Substitutions in an antibody Fv against a DUF1902 domain-containing protein

The starting design was an antibody Fv modelled across a helix and the following loop of a DUF1902 domain-containing protein from the Rhizobium/Agrobacterium group. All structures and effects on binding were computed, not measured.

Target sequence: MTSIMSIIVHATWDEEASVWVATSNDIEGLAVEADTMEELEPKVKAALTDLIELNGTSSPLQDIPVYIMSEQLSRIPNSRRA

Starting design: VH: QVQLQESGPGLVKPSETLSLTCTVSGFSSDSGAVHWVRQAPGKGLEWLGVITSSEQTKYNTPFTSRLTISVDTSKNQFSLKLSSVTAADTAVYYCARLDENGDMHWGQGTLVTVSS VL: EIVLTQSPDFQSVTPKEKVTITCRASQSINNILHWYQQKPDQSPKLLIKHASTLISGIPSRFSGSGSGTDFTLTINSLEAEDAATYYCQQTHTSPRTFGQGTKLEIK

The two are predicted to dock like this:
Amino acid sequence: MTSIMSIIVHATWDEEASVWVATSNDIEGLAVEADTMEELEPKVKAALTDLIELNGTSSPLQDIPVYIMSEQLSRIPNSRRA
Amino acid sequence: QVQLQESGPGLVKPSETLSLTCTVSGFSSDSGAVHWVRQAPGKGLEWLGVITSSEQTKYNTPFTSRLTISVDTSKNQFSLKLSSVTAADTAVYYCARLDENGDMHWGQGTLVTVSS
Amino acid sequence: EIVLTQSPDFQSVTPKEKVTITCRASQSINNILHWYQQKPDQSPKLLIKHASTLISGIPSRFSGSGSGTDFTLTINSLEAEDAATYYCQQTHTSPRTFGQGTKLEIK
């Protein structure tokens, strides 16, 4: 088993549902939604804690760093046509 | 003050269902996972399963078909049911929960004897 | 499932001596190994988490070491109250498992 030295959480805006969705490639089963990033963070931490209690952890650290990274796509008009 | 206390009938007949409760109080948060562990007389400790604050459960492999762990969140009261018991299920049953500092708190345990 | 094998099963020890108990895991569990003390008719008591981190309130004569598959609990200068059964436990991989126990008695 590969030791986990940190957990990277990807927060993606779901435009259709109007929520942030948090997932991770470092820990199976993380699926958390919230209306704002402020609300998302504590939900992510609680869900990660629960998953570790359920499944165990390969991390040797007493406190596991968690990085929450967000991404949004946005567009601007192209004025070249004028 | 942190407390966990197991309760239930001390005697259960073979083939019936063992049913226990664990009442949890005094933790700084009401949302911690609760583990169940048992110990047959004169034997070692055996982890049975866990229920998380989101009510997800995981059971030790030998118990997946017979064990149900649940919670009544309005009472902060956890339940364990083990069906189709035999004499091999005679044990002291414990509930346990981790605190915010990483210390594990255990109930005092309750002996369940499976006998005719 | 990860099997934890303790050594010895039983040890009779003179007060004030150093005691060493070992725990071997069937596969690597990094440092995710804990030590419990259980006295007769009592609940287990956590002594050490993550191989070497002493729980608050536990006497400093207790210490732990190891990583990977081989772990050691050490009691420097044994006291009469340390007579108990000691268990290692791993929480690296579900199901959580305990060693078979090591019973310490005072000579």

Numbering is sequential along each chain; binder residues are marked VH or VL, and unmarked residues are the target's. VH covered helix residues D50, E53, L54 and N55, with VL R96 adding a salt bridge to E53. VL followed the loop from T57 to Q62 and also reached M1 and S3. This design was the initial reference, the running best on which variants were built and judged.

1. With VL N31I + VL T53A + VL T91S installed, the Fv was predicted to be an inferior binder. VL I31 still lay against P60 but could not hydrogen-bond to its backbone, and VL A53 lost the bond to Q62. VL position 91 remained marginal. Removing polar links to the loop plausibly caused the decline.

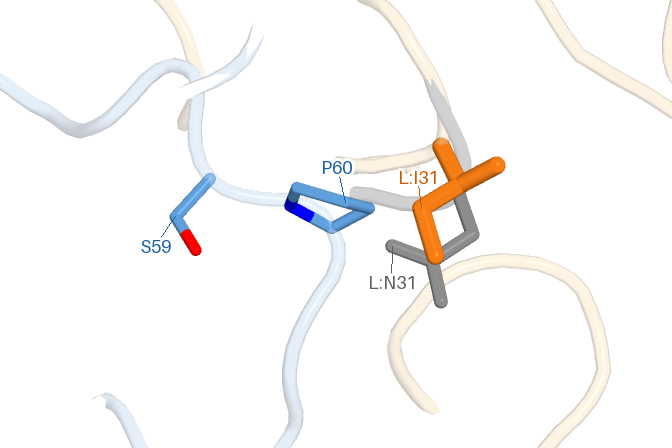
VL N31I beside S59 and P60, with the old side chain gray, the new one orange and target residues blue. Dashes in these pictures mark polar contacts in a single prediction; the text goes by what most predictions agree on, which may be fewer bonds.

2. For VH A33R + VL I32S, predicted affinity went down. VH R33 formed salt bridges with D50 and E53, where alanine had simply rested on E53, but VL S32 gave up the packing against T57 and S58. That loss, or the cost of accommodating arginine, may have outweighed the charge pairing.

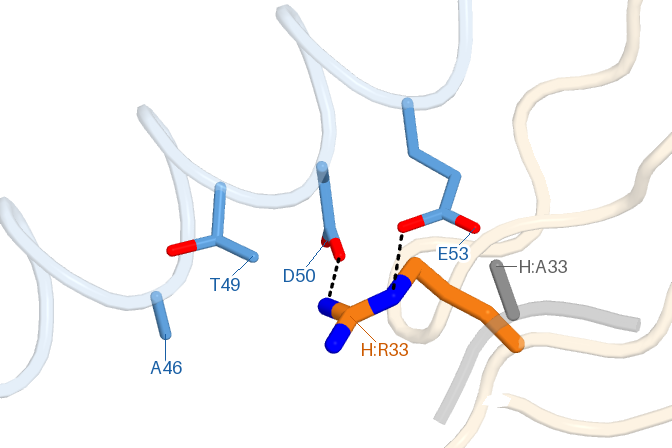
VH A33R with target A46, T49, D50 and E53.

3. The VH Q56E + VL S94A variant was modelled as binding about equally well and was not retained. VH E56 still leaned on L54, and VL A94 kept its packing and hydrogen bond with N55. That bond joined the backbones and needed no serine hydroxyl.

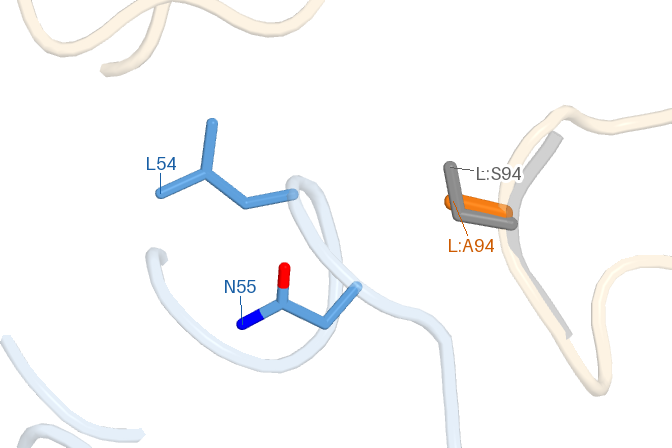
VL S94A near target L54 and N55.

4. Following VH T57V + VL N31D + VL R96D, the Fv was expected to bind far less tightly. No reliable placement emerged. VH T57 had only grazed L54, whereas VL N31 had bonded to P60 and VL R96 had paired with E53. Turning that arginine into an acid may have repelled E53, although its effect was not isolated.

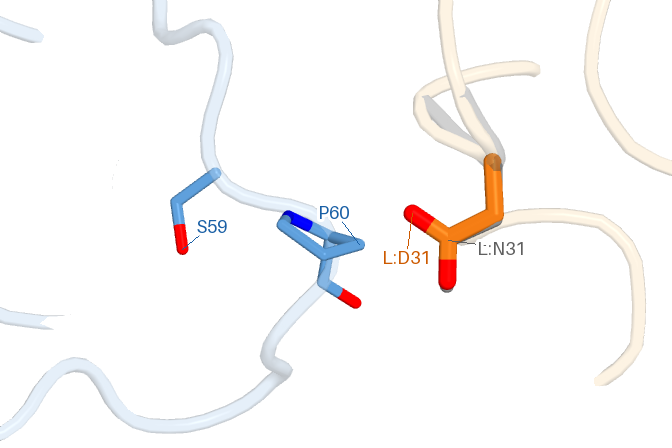
VL N31D near target S59 and P60, overlaid on the reference pose.

5. With VH T52L + VL R96F installed, the model indicated a poorer binder, with an uncertain pose. Phenylalanine could offer neither the former salt bridge to E53 nor a side-chain hydrogen bond, and leucine may have been too large for the space threonine occupied against D50 and L54.

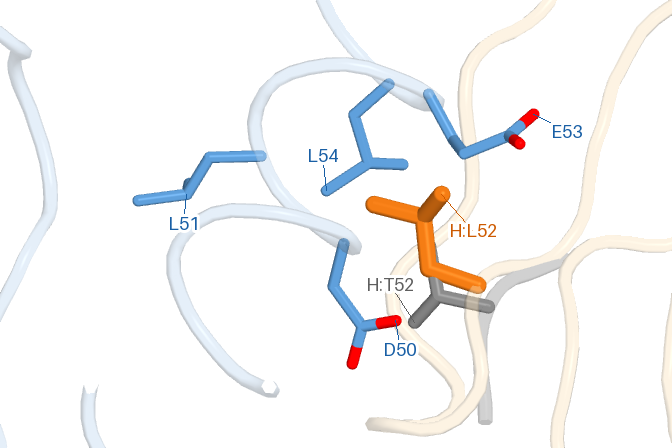
VH T52L near target D50, L51, E53 and L54, overlaid on the reference pose.

6. For VH G32S + VH T52V, computed affinity went up, and this variant became the reference. VH V52 kept threonine's packing on D50 and L54, while the VH S54 backbone gained a hydrogen bond to D50. A nonpolar side chain of threonine's size may suit L54 better. VH position 32 made no stable contact before or after, but could have contributed indirectly.

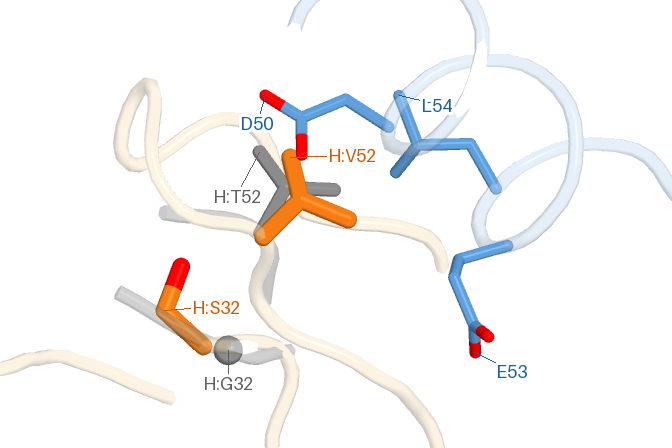
VH T52V + VH G32S with target D50, E53 and L54.

7. The VH V52T + VL I32F + VL S94G variant was predicted to bind far worse and could not be placed confidently. Besides the return to threonine beside L54, phenylalanine may have crowded T57 through S59, where isoleucine had fitted, and glycine may have loosened the backbone that bonded to N55.

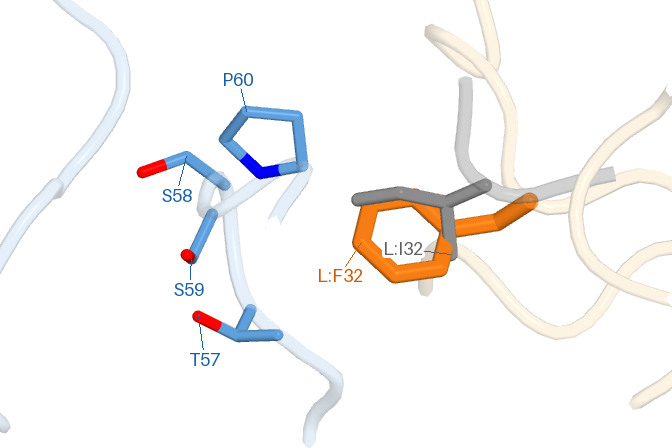
VL I32F with target T57, S58, S59 and P60.

8. Following VH L98K + VL N31M, the Fv was expected to bind more tightly, and both substitutions were carried forward. VH L98 had scarcely reached E53; lysine formed a salt bridge with it, a plausible source of the gain. VL M31 packed on P60 without asparagine's hydrogen bond. Elsewhere, VH S53 and VH S54 added bonds to D50 and VL I32 reached P60, while VL T53 released Q62.

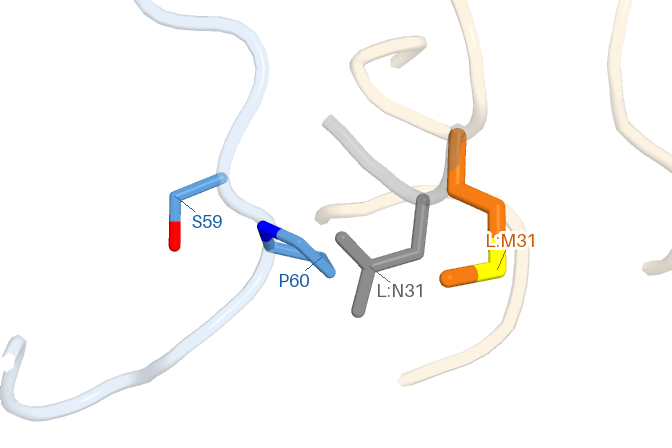
VL N31M beside target S59 and P60.

9. With VL H50L + VL H92Y installed, the binder was computed to be equivalent, and the reference stood. VL L50 lost histidine's packing and hydrogen bond with P60. VL Y92 preserved the backbone bond to T57 and the packing on S58, and VL T91 gained a backbone bond to T57. Gains and losses along the loop may have cancelled.

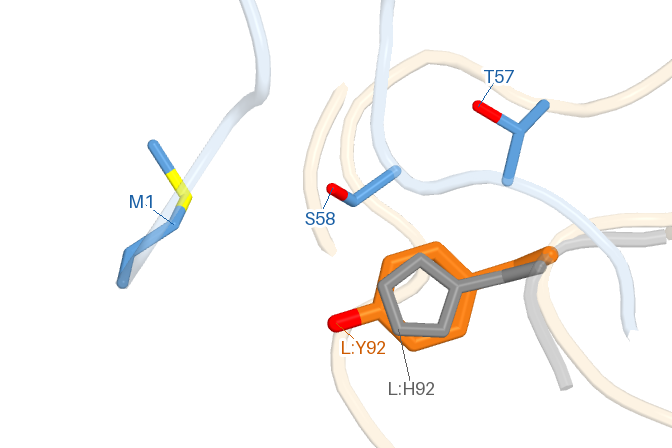
VL H92Y with target M1, T57 and S58.

10. For VH H35N + VH S53W + VL K49T, predicted affinity fell. Each substitution removed a side-chain hydrogen bond, to E53, D50 and Q62 respectively, although VH W53 still held D50 through its backbone. VL H50 also lost its bond to P60. The thinner polar network probably explained the result.

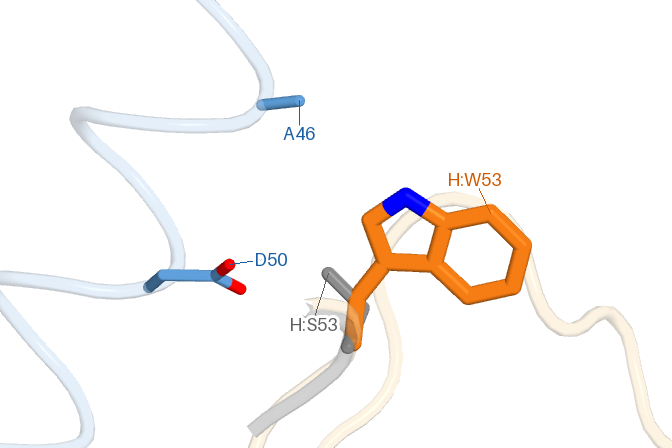
VH S53W near target A46 and D50.

11. The VH S28P + VL H92Y + VL R96Y variant was modelled as binding better and became the reference. VL Y96 exchanged the E53 salt bridge for hydrogen bonds to the backbone of I52, E53 and G56, and packed against N55 and G56. A ring bearing a hydroxyl may suit this helix end, particularly with VH K98 already pairing with E53. VL Y92 added contact with M1, while VH position 28 stayed off the interface. VL T91 and VL S94 gained bonds to the backbone of T57 and L54, respectively. Individual contributions were not separated.

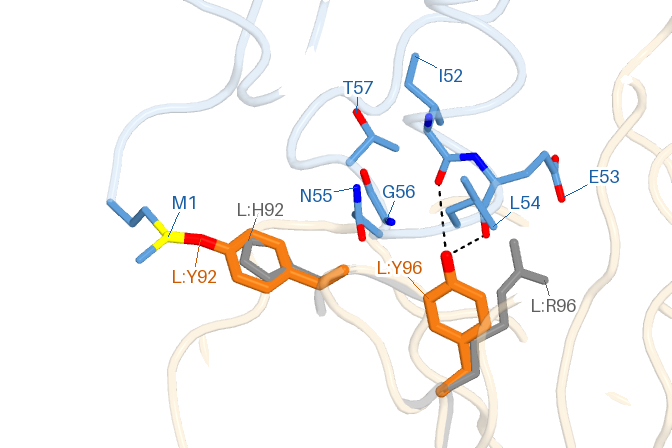
VL H92Y + VL R96Y with target M1 and I52 through T57.

12. Following VH Q56V + VL K49S + VL Y92F, the Fv was predicted to bind far less tightly, with no dependable pose. The shorter side chains at VH 56 and VL 49 may have fallen short of their former partners, L54 and Q62. VL F92 lacked the hydroxyl of a ring that had rested on M1 and S58. These contacts did not clearly explain so large a drop.

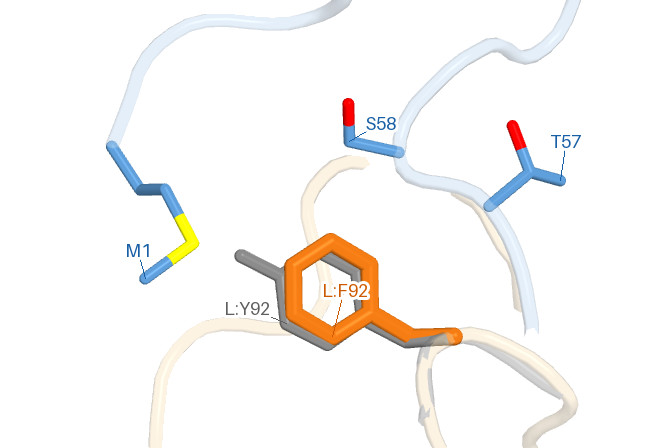
VL Y92F near target M1, T57 and S58, overlaid on the reference pose.

13. With VH A33G + VH E55G installed, the model gave a comparable binder, and neither change was kept. VH G33 replaced alanine's packing on E53 with a backbone hydrogen bond, while VH K98 lost its salt bridge, perhaps an even trade. VH position 55 had no persistent target contact in either form.

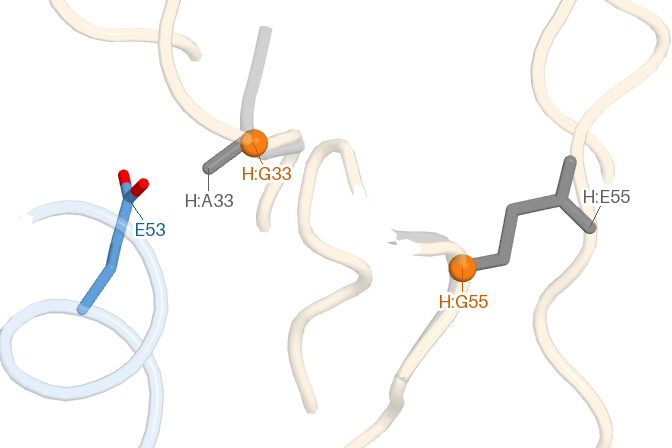
VH A33G + VH E55G with target E53.

14. For VH V52I + VL I32V, computed affinity declined. VH I52 still packed on D50 and L54, but VH S54 lost its bonds to D50, suggesting that the extra bulk displaced the VH loop. The smaller VL V32 lay against T57 instead of S58, S59 and P60. New bonds from VL N30 to S58 and from VL T53 to Q62, the latter replacing that from VL K49, apparently did not compensate.

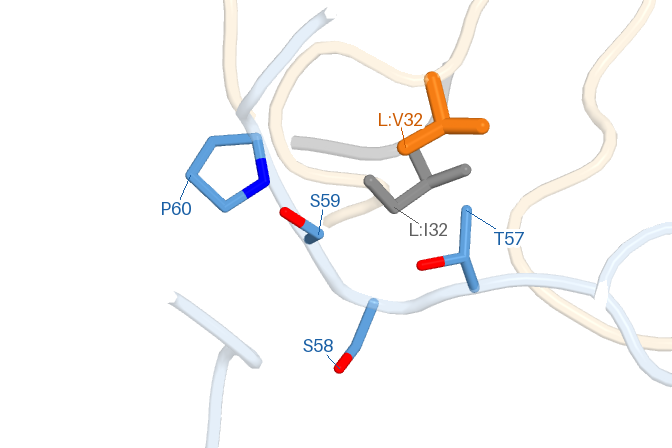
VL I32V with target T57, S58, S59 and P60.

15. The VH A33E + VH K58R variant was expected to bind far worse, and its placement was unresolved. Glutamate put a negative charge where alanine had touched E53, making repulsion plausible. Arginine may also have failed to reproduce lysine's hydrogen bond to N55.

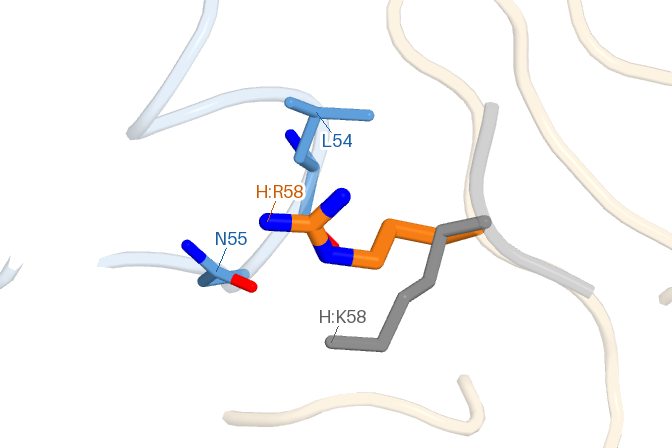
VH K58R near target L54 and N55, overlaid on the reference pose.

16. Following VH A33G + VH E55G + VL I55V, the Fv was predicted to bind about as tightly as the reference, which was retained. As in variant 13, E53 gained a bond from the VH G33 backbone and lost its pairing with VH K98. The added VL substitution lay outside the contacts and made no evident difference.

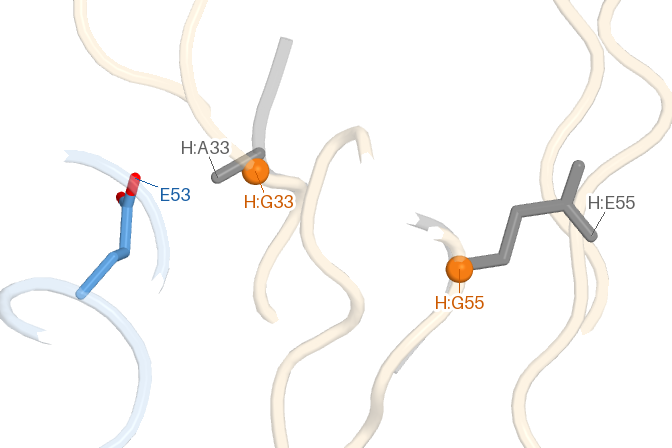
VH A33G + VH E55G shown with target E53.

17. With VH Q56F + VH N101D + VL I32N installed, the computed result was a much weaker binder in a different pose. VH F56 reached beyond L54 to E28, G29 and L51, but VH D101 lost the backbone bond to Q62 and VL N32 no longer held S58 through P60. The new aromatic contacts apparently could not offset these losses along the loop.

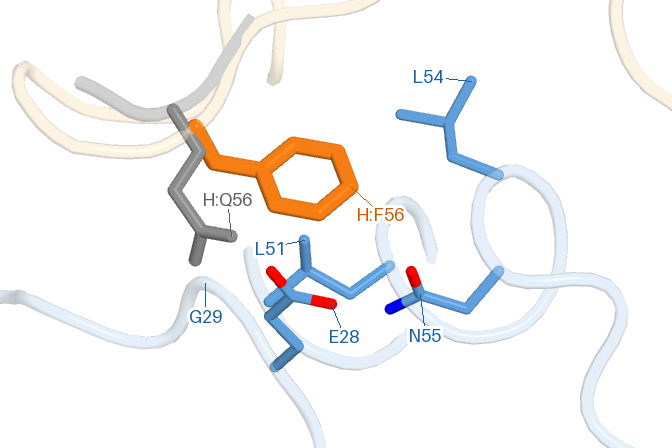
VH Q56F with target E28, G29, L51, L54 and N55, the earlier binder overlaid on the new pose.

18. For VH A33G + VL I55V, predicted affinity stayed level, and the reference was unchanged. Backbone bonding to E53 again replaced alanine's packing and the VH K98 salt bridge, and VL V55 made no lasting contact. The likeness to variant 16 suggested that VH E55G had mattered little.

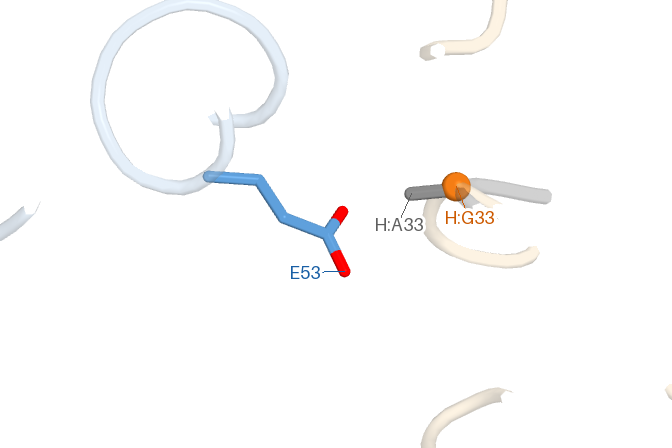
VH A33G beside target E53.

The best design overall was variant 11, predicted to bind far better than the start, with moderate confidence in its interface. It carried VH S28P + VH G32S + VH T52V + VH L98K + VL N31M + VL H92Y + VL R96Y.

Final design: VH: QVQLQESGPGLVKPSETLSLTCTVSGFPSDSSAVHWVRQAPGKGLEWLGVIVSSEQTKYNTPFTSRLTISVDTSKNQFSLKLSSVTAADTAVYYCARKDENGDMHWGQGTLVTVSS VL: EIVLTQSPDFQSVTPKEKVTITCRASQSINMILHWYQQKPDQSPKLLIKHASTLISGIPSRFSGSGSGTDFTLTINSLEAEDAATYYCQQTYTSPYTFGQGTKLEIK

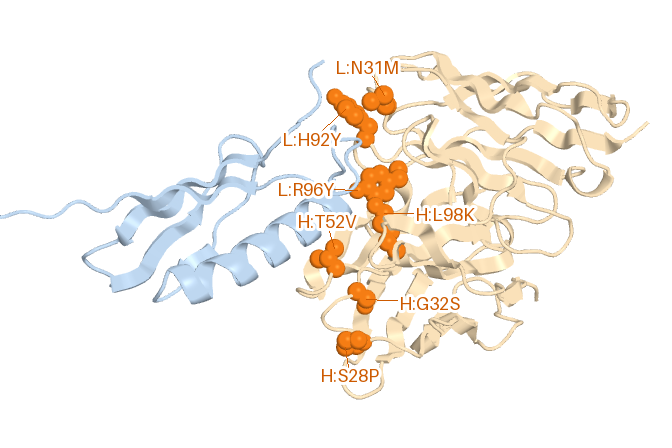
The final complex, with the target pale blue, the binder pale orange and side chains that differ from the start as orange spheres.

On the helix, the predictions favored hydrogen-bonding or positive partners for the acids: VH S53 and VH S54 for D50, and VH H35 and VH K98 for E53. They also favored a small residue at VH 33, compact valine at VH 52 against L54, and tyrosine at VL 96 at the helix end, with VH K58 and VL S94 holding N55. Along the loop, the favored design used backbone bonds from VL T91 and VL Y92 to T57, nonpolar packing from VL M31 and VL I32, and a bond from VL K49 to Q62.

The predictions disfavored variants that placed acids near E53, enlarged VH 52, stripped several hydrogen bonds at once or replaced VL I32. Because substitutions were made in groups, these preferences for individual positions remain inferences.